Designing a minibinder against a cyanobacterial DUF433 protein

A tryptophan near the N terminus marked one side of the binding site on the target, a DUF433 domain-containing protein from Cyanobacteriota. The binder was a helical protein of 94 residues. All structures were modeled, and the effects on binding are estimates that no experiment has tested.

Target sequence: MDWRKLIHPNPKASTSQPAAPETRLSVEFLLGLFAAGWTQQQVLEKYPALTSEKLRAALAGADSQLVSSIANPELQEIIAQIKE

Starting binder: SPEKKKLLEEGVEILEEIVEFLNSPEKDPEKERRIIAKSKELLRKMRRYEDEDPIIKKLIRMAESIAEYAESEEEAKIAAKGYLKIYKRLAASQ

Predicted starting complex, target first:
Amino acid sequence: MDWRKLIHPNPKASTSQPAAPETRLSVEFLLGLFAAGWTQQQVLEKYPALTSEKLRAALAGADSQLVSSIANPELQEIIAQIKE
Amino acid sequence: SPEKKKLLEEGVEILEEIVEFLNSPEKDPEKERRIIAKSKELLRKMRRYEDEDPIIKKLIRMAESIAEYAESEEEAKIAAKGYLKIYKRLAASQ
Repeated sequence: MDWRKLIHPNPKASTSQPAAPETRLSVEFLLGLFAAGWTQQQVLEKYPALTSEKLRAALAGADSQLVSSIANPELQEIIAQIKE
Repeated sequence: SPEKKKLLEEGVEILEEIVEFLNSPEKDPEKERRIIAKSKELLRKMRRYEDEDPIIKKLIRMAESIAEYAESEEEAKIAAKGYLKIYKRLAASQ
């Protein structure tokens, strides 16, 4: 089964190389999990190499319009604490 | 814009089909091919606006990130469900 093609059948870059750190591709994936209703604990448990500090650093770079489209109260609180 | 709203609503429809397909035990190959064709056409339309609409650009990046970073069908399904909710919220706000 080719579920990758269901979502992104023709990648513009045509390369499968990892996202550069400043591209925020991994931030967008994390936002998808929060949009699905995941808590910070669920994210940290699923990705044990990811610390709370690293998660917050990644979210600090998140696009504000994309974040505002996510109805997840825990995400919104994390973002608010970062912006303090 | 009405054009952006229509693209977002097409995305909602396709994402609903994707999530339903991933939940299906049978994984019908003809349905799979039809969904892939719809996704390809939607991405083609969205890329026309990629350089001028920052939200369209970010939605394309979200699709790329799922394809790149999801390590299983289950992870892809979870991320796609989140993406569906984002599309719905953005479409409603147009």

Each mutant was built on, and compared with, the best design so far, called the parent.

1. The complex bearing S39N was predicted to be tighter than the starting one. In binder helix 2, serine had hydrogen-bonded to the backbone of target L6 and rested against P9. Asparagine kept those contacts and also bonded to the backbone of target I7, probably because its longer amide reached farther along the exposed main chain. This mutant became the parent.

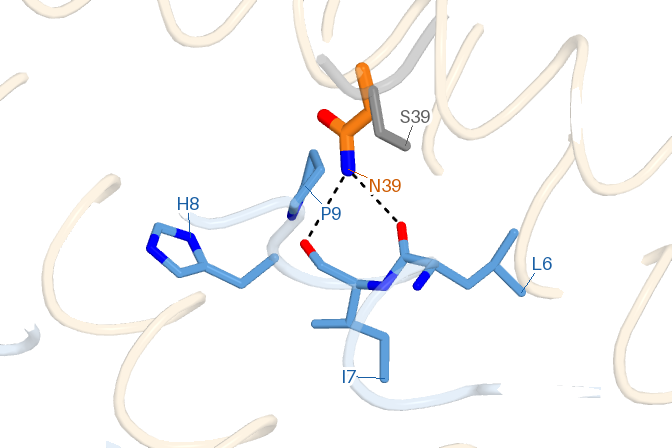
S39N beside target L6, I7, H8 and P9, with the old side chain gray, the new one orange and target residues blue. Dashes in these pictures mark polar contacts in a single prediction; the discussion ignores those that don't recur across predictions.

2. With R47E, E50R, A63G and I86Y, predicted affinity decreased. The helix 2 charge reversals removed both a likely repulsion and a salt bridge with target K12. In helix 3, glycine only grazed target H8, where alanine had packed. In helix 4, tyrosine traded isoleucine's contacts with target A35 and I70 for L66 and S69. Any of these could have contributed, and the parent stayed.

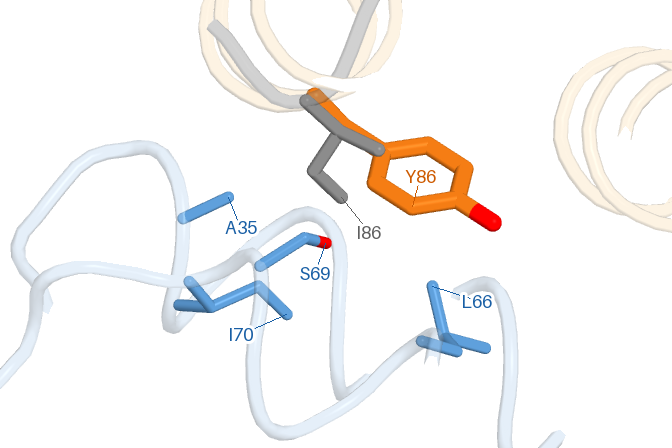
I86Y with target A35, L66, S69 and I70.

3. Relative to the parent, R61S and S65G in helix 3 made a poorer predicted binder. R61 had bonded to the backbone of target T15 and lain against E28, whereas serine bonded to target S26 and the F29 backbone. Glycine at 65, lacking a hydroxyl, gave up hydrogen bonds to target S16 and S26, which may have outweighed the new bonds.

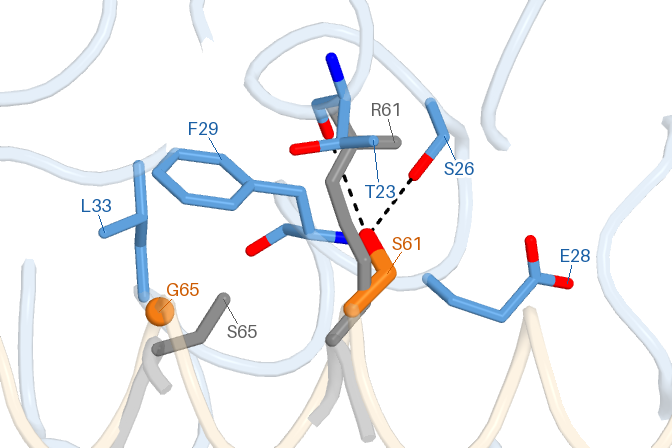
R61S and S65G, with the old binder laid onto the new pose, near target T23, S26, E28, F29 and L33.

4. The computed verdict on A63P, S72F and R89H was reduced binding. Proline touched target I7 as well as H8, but it cannot donate a backbone hydrogen bond and may have strained helix 3. Phenylalanine at loop position 72 stayed as marginal to target W3 as serine had been, and histidine in helix 4 kept arginine's contact with target S69.

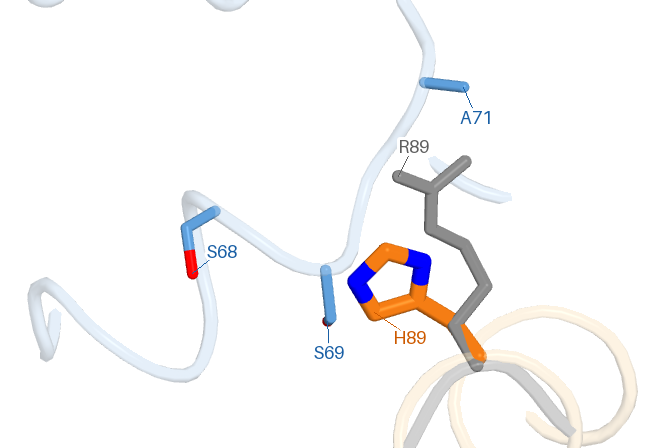
R89H with target S68, S69 and A71.

5. The predicted affinity conferred by E68M, E73Y and K85R roughly equaled the parent's. Methionine in helix 3 exchanged a hydrogen bond to target S14 for nonpolar contact with P11 and A13. In helix 4, tyrosine lay against target M1 and W3 as glutamate had, while arginine reached the backbone of target A35 and A36, which lysine had only brushed. These contacts brought no net gain, and the parent stayed.

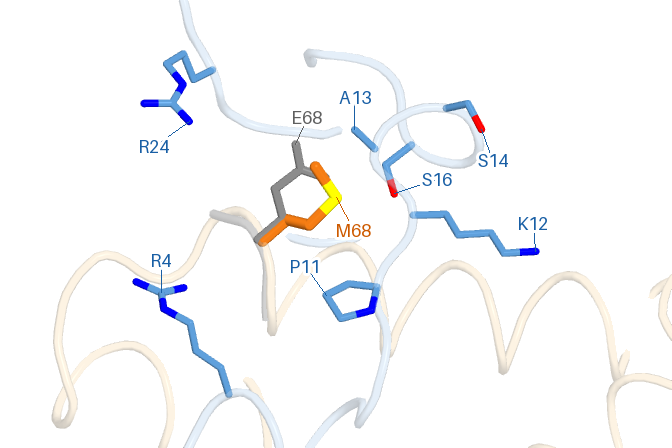
E68M with target R4, P11, K12, A13, S14, S16 and R24.

6. The complex bearing A70Y and K85I was predicted to be far looser. In the loop after helix 3, tyrosine retained alanine's contacts with target W3 and F29 and its backbone bond to R4, while isoleucine at 85 remained peripheral. Binder E32 and R61 lost contacts elsewhere. The large ring may have crowded the site, though the local contacts did not explain so large a drop.

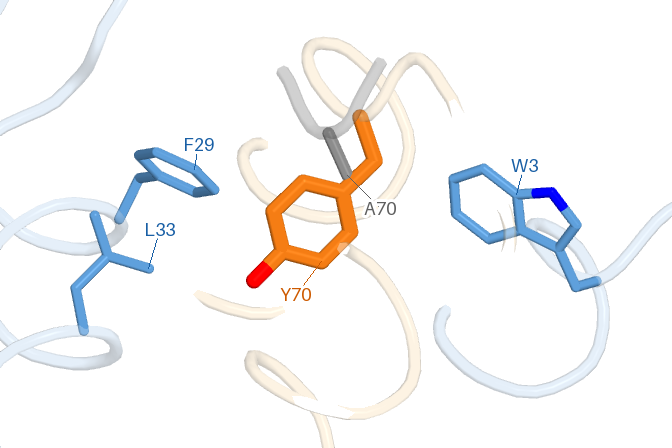
A70Y with target W3, F29 and L33.

7. With E32A and M62T, predicted affinity about matched the parent's. Alanine in helix 2 still touched target M1 but lost glutamate's bond to the D2 backbone. Threonine in helix 3 kept methionine's contact with target E28 but fell short of L66. Both losses seemed tolerable, perhaps offset by new packing from binder L43, I55 and A67. Neither mutation was kept.

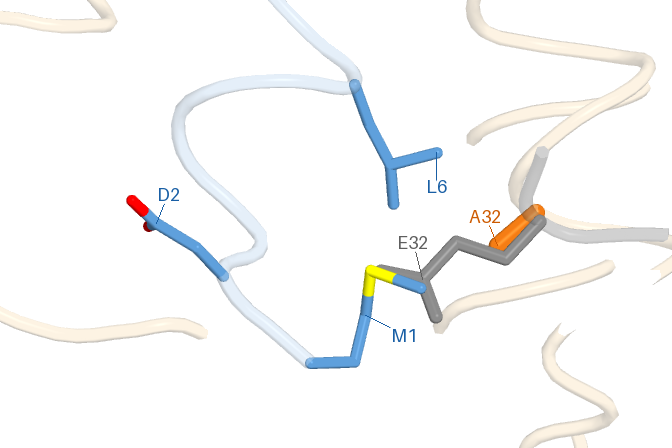
E32A with target M1, D2 and L6.

8. R61T, E73W and K85W made a far poorer predicted binder. In the parent, R61 had met target T15 and E28, E73 had met M1 and W3, and K85 had skirted A35 and A36. The mutant could not be placed reliably on the target, so its contacts offered no explanation.

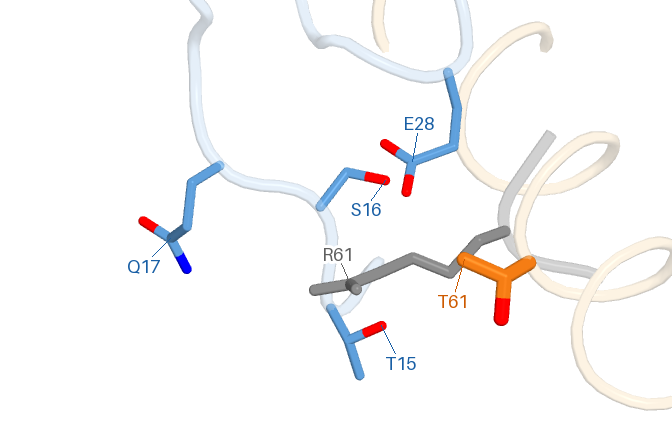
R61T with target T15, S16, Q17 and E28.

9. For L43M, S65G and E71L, the computed verdict was reduced binding. Methionine in helix 2 met target P9 where leucine had met H8, and leucine at loop position 71 gained contact with target R4. Glycine at 65 again lost the bonds to target S16 and S26 and the packing against F29. The repeat suggested that the serine mattered, although S65G was never tested alone.

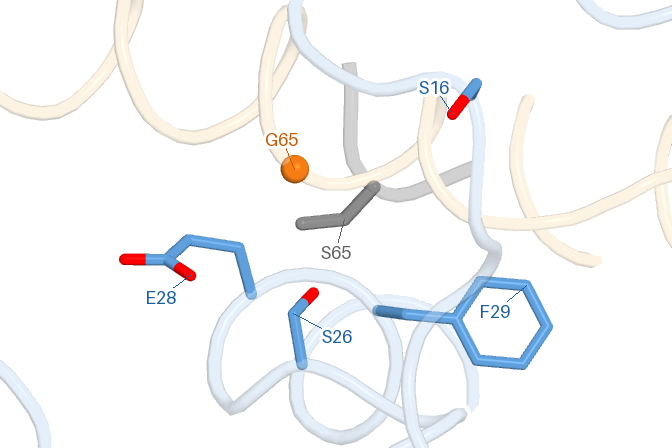
S65G with target S16, S26, E28 and F29.

10. The predicted affinity conferred by A63S and Y69Q, both in helix 3, exceeded the parent's. Serine hydrogen-bonded to target H8, which alanine had merely touched, and binder E64 gained a backbone bond to that histidine. Glutamine lost tyrosine's contact with target R24 but kept L25, S26 and F29, adding bonds to the side chain and backbone of S26. Pairing these polar groups probably helped, and both mutations were carried forward.

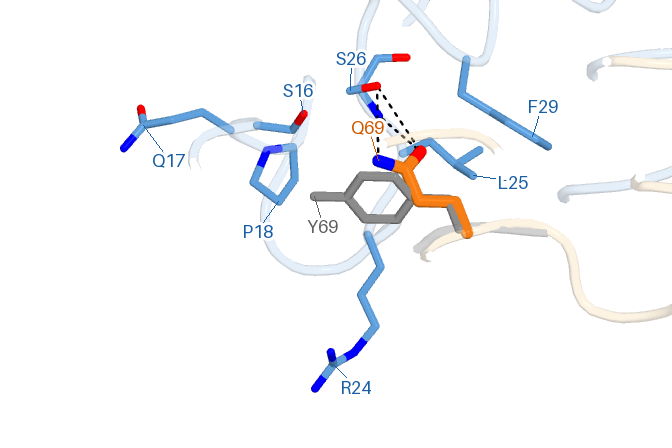
Y69Q with target S16, Q17, P18, R24, L25, S26 and F29.

11. The complex bearing L22R, E32D, R47K and A67M was predicted to be much looser. Arginine in helix 1 met target W3 where leucine had met M1. The shorter aspartate lost target L6 and the D2 backbone bond, and position 47 contributed little with either side chain. Methionine in helix 3 reached target H8 and P11, but the backbone bonds from binder 67 to target R4 and binder E64 to target H8 disappeared. Its bulk may have pushed the chains apart.

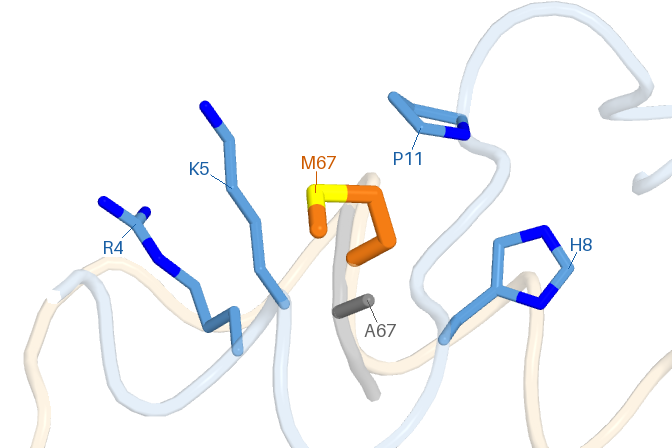
A67M with target R4, K5, H8 and P11.

12. With I35V, K58F, A70Y and A79R, predicted affinity fell sharply. The smaller valine in helix 2 lost target L6. Phenylalanine in helix 3 touched target L31 and L66 but forfeited lysine's salt bridge to E28. Tyrosine at 70 met target F29 and lost both W3 and the backbone bond to R4. Arginine in helix 4 pressed a charged side chain against target F29, which alanine had only skimmed. No single cause could be isolated.

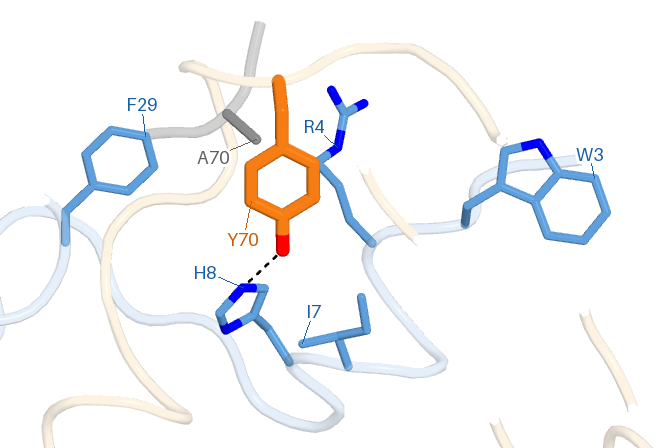
A70Y with target W3, R4, I7, H8 and F29.

13. Relative to the parent, K58R, Y83S and A91L made a better predicted binder. Arginine preserved lysine's salt bridge with target E28 and its contact with D63, suiting this acidic patch. Positions 83 and 91 in helix 4 had no lasting target contact before or after. Binder E71 gained a salt bridge to target K46, but the contacts did not reveal which mutation helped. All three were kept.

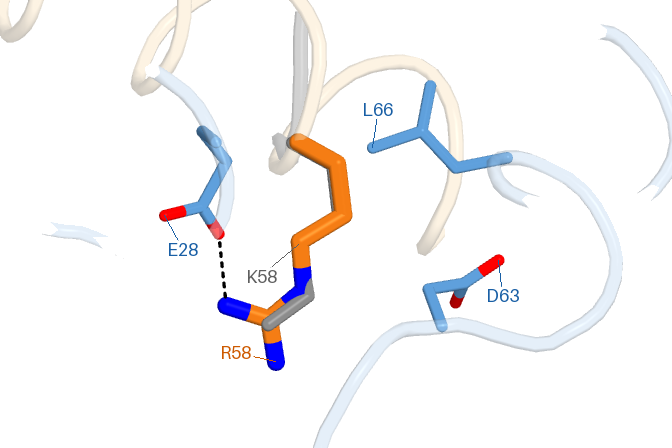
K58R with target E28, D63 and L66.

14. The computed verdict on F21L, E50Q, D53L and R89N was improved binding. Leucine in helix 1 kept phenylalanine's contact with target L6 but released M1, as did several other binder residues. Positions 50 and 53 stayed off the interface. Asparagine at 89 added a backbone bond to target S69, which arginine had only leaned against, offering a plausible source of the gain. This mutant became the parent.

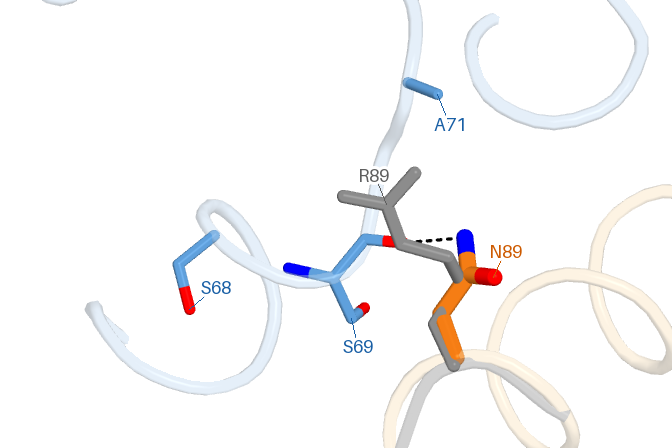
R89N with target S68, S69 and A71.

15. The predicted affinity conferred by I18T, E32F and A79D trailed the parent's by far. I18 in helix 1 had rested on target L6 and I7, E32 had met M1 and D2, and A79 had touched F29. No dependable model of the complex emerged. Placing threonine and aspartate against nonpolar surfaces may have been costly.

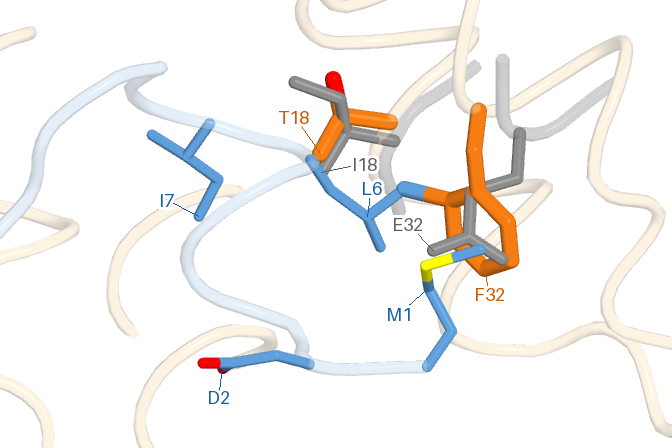
E32F and I18T with target M1, D2, L6 and I7.

16. The complex bearing I36L, R58P and R61A was predicted to be looser. Leucine in helix 2 met target L6 and I7 instead of K5 and L6, while binder I18 and L21 lost their hold on that patch. Alanine at 61 still touched target E28, but proline at 58 lost the salt bridge to it. Removing both arginines probably left the acidic patch poorly matched.

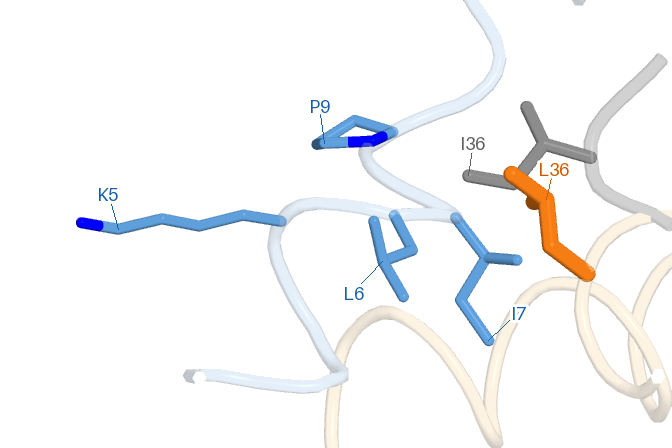
I36L with target K5, L6, I7 and P9.

17. With S63A, A70V and N89R, predicted affinity dropped steeply. The two reversions removed the hydrogen bonds to target H8 and the S69 backbone. Valine at 70 kept alanine's contact with target W3 and backbone bond to R4, but neighboring binder A67 lost its packing against R4. Crowding and lost bonds could both have contributed.

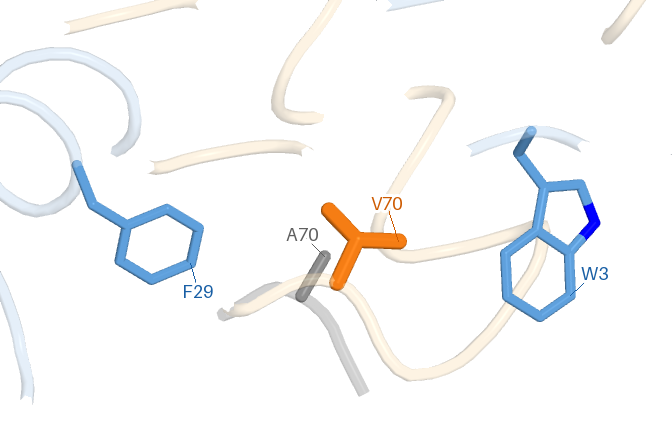
A70V with target W3 and F29.

18. E75D made a binder predicted to be about equivalent to the parent. In helix 4, the shorter aspartate kept the salt bridge to target K46 but lost glutamate's contact with F29 and hydrogen bond to Y47. Those extra contacts apparently mattered little, and the parent stayed.

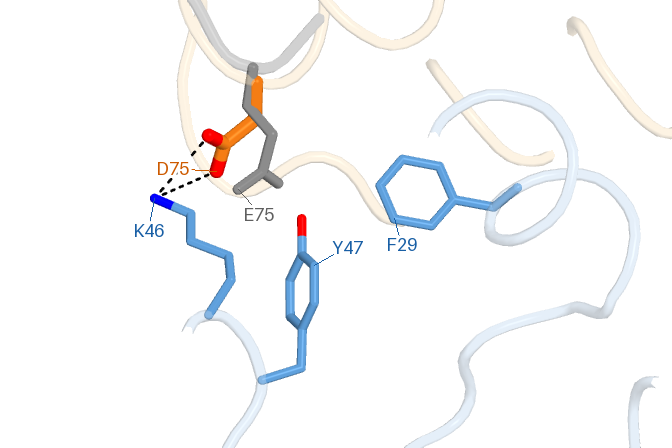
E75D with target F29, K46 and Y47.

The best design was mutant 14, predicted to bind far better than the start, with a confidently modeled interface. It carried F21L, S39N, E50Q, D53L, K58R, A63S, Y69Q, Y83S, R89N and A91L.

Final binder: SPEKKKLLEEGVEILEEIVELLNSPEKDPEKERRIIAKNKELLRKMRRYQDELPIIKRLIRMSESIAEQAESEEEAKIAAKGSLKIYKNLLASQ

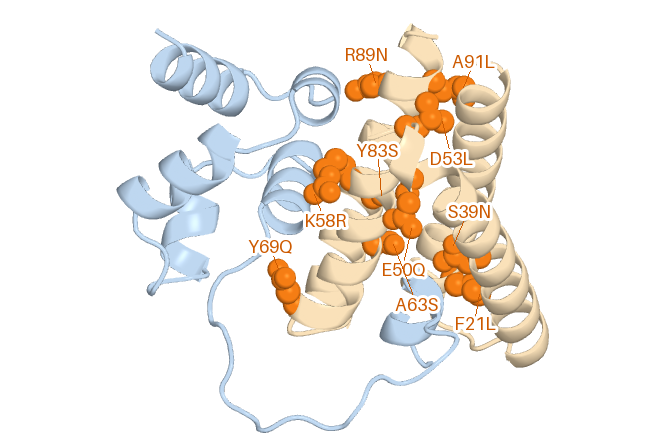
The final complex, with the target pale blue, the binder pale orange and side chains that differ from the start shown as orange spheres.

Against this target, the predictions favored a nonpolar contact surface supported by compact hydrogen-bonding side chains. Binder I18, L21, L22, I35 and I36 covered the patch around target L6 and I7, while I86 met target A35, L66 and I70. Asparagine at 39, which bonded to the target backbone, was the only gain isolated by a single mutation. The other favored polar residues were supported by grouped mutations: serine at 63 for target H8, serine at 65 and glutamine at 69 for target S26, and asparagine at 89 for target S69. The models also favored positive side chains at 58 and 61 near target E28, and accepted either acid at 75 opposite target K46.

Alanine was preferred at 67 and 70, where the binder backbone bonded to target R4, and at 79 beside target F29. Every mutant with a larger residue at one of these positions had much weaker predicted binding, though each carried other mutations too. The predictions likewise argued against glycine or proline in helix 3 and against weakening the nonpolar cover over target L6 and I7.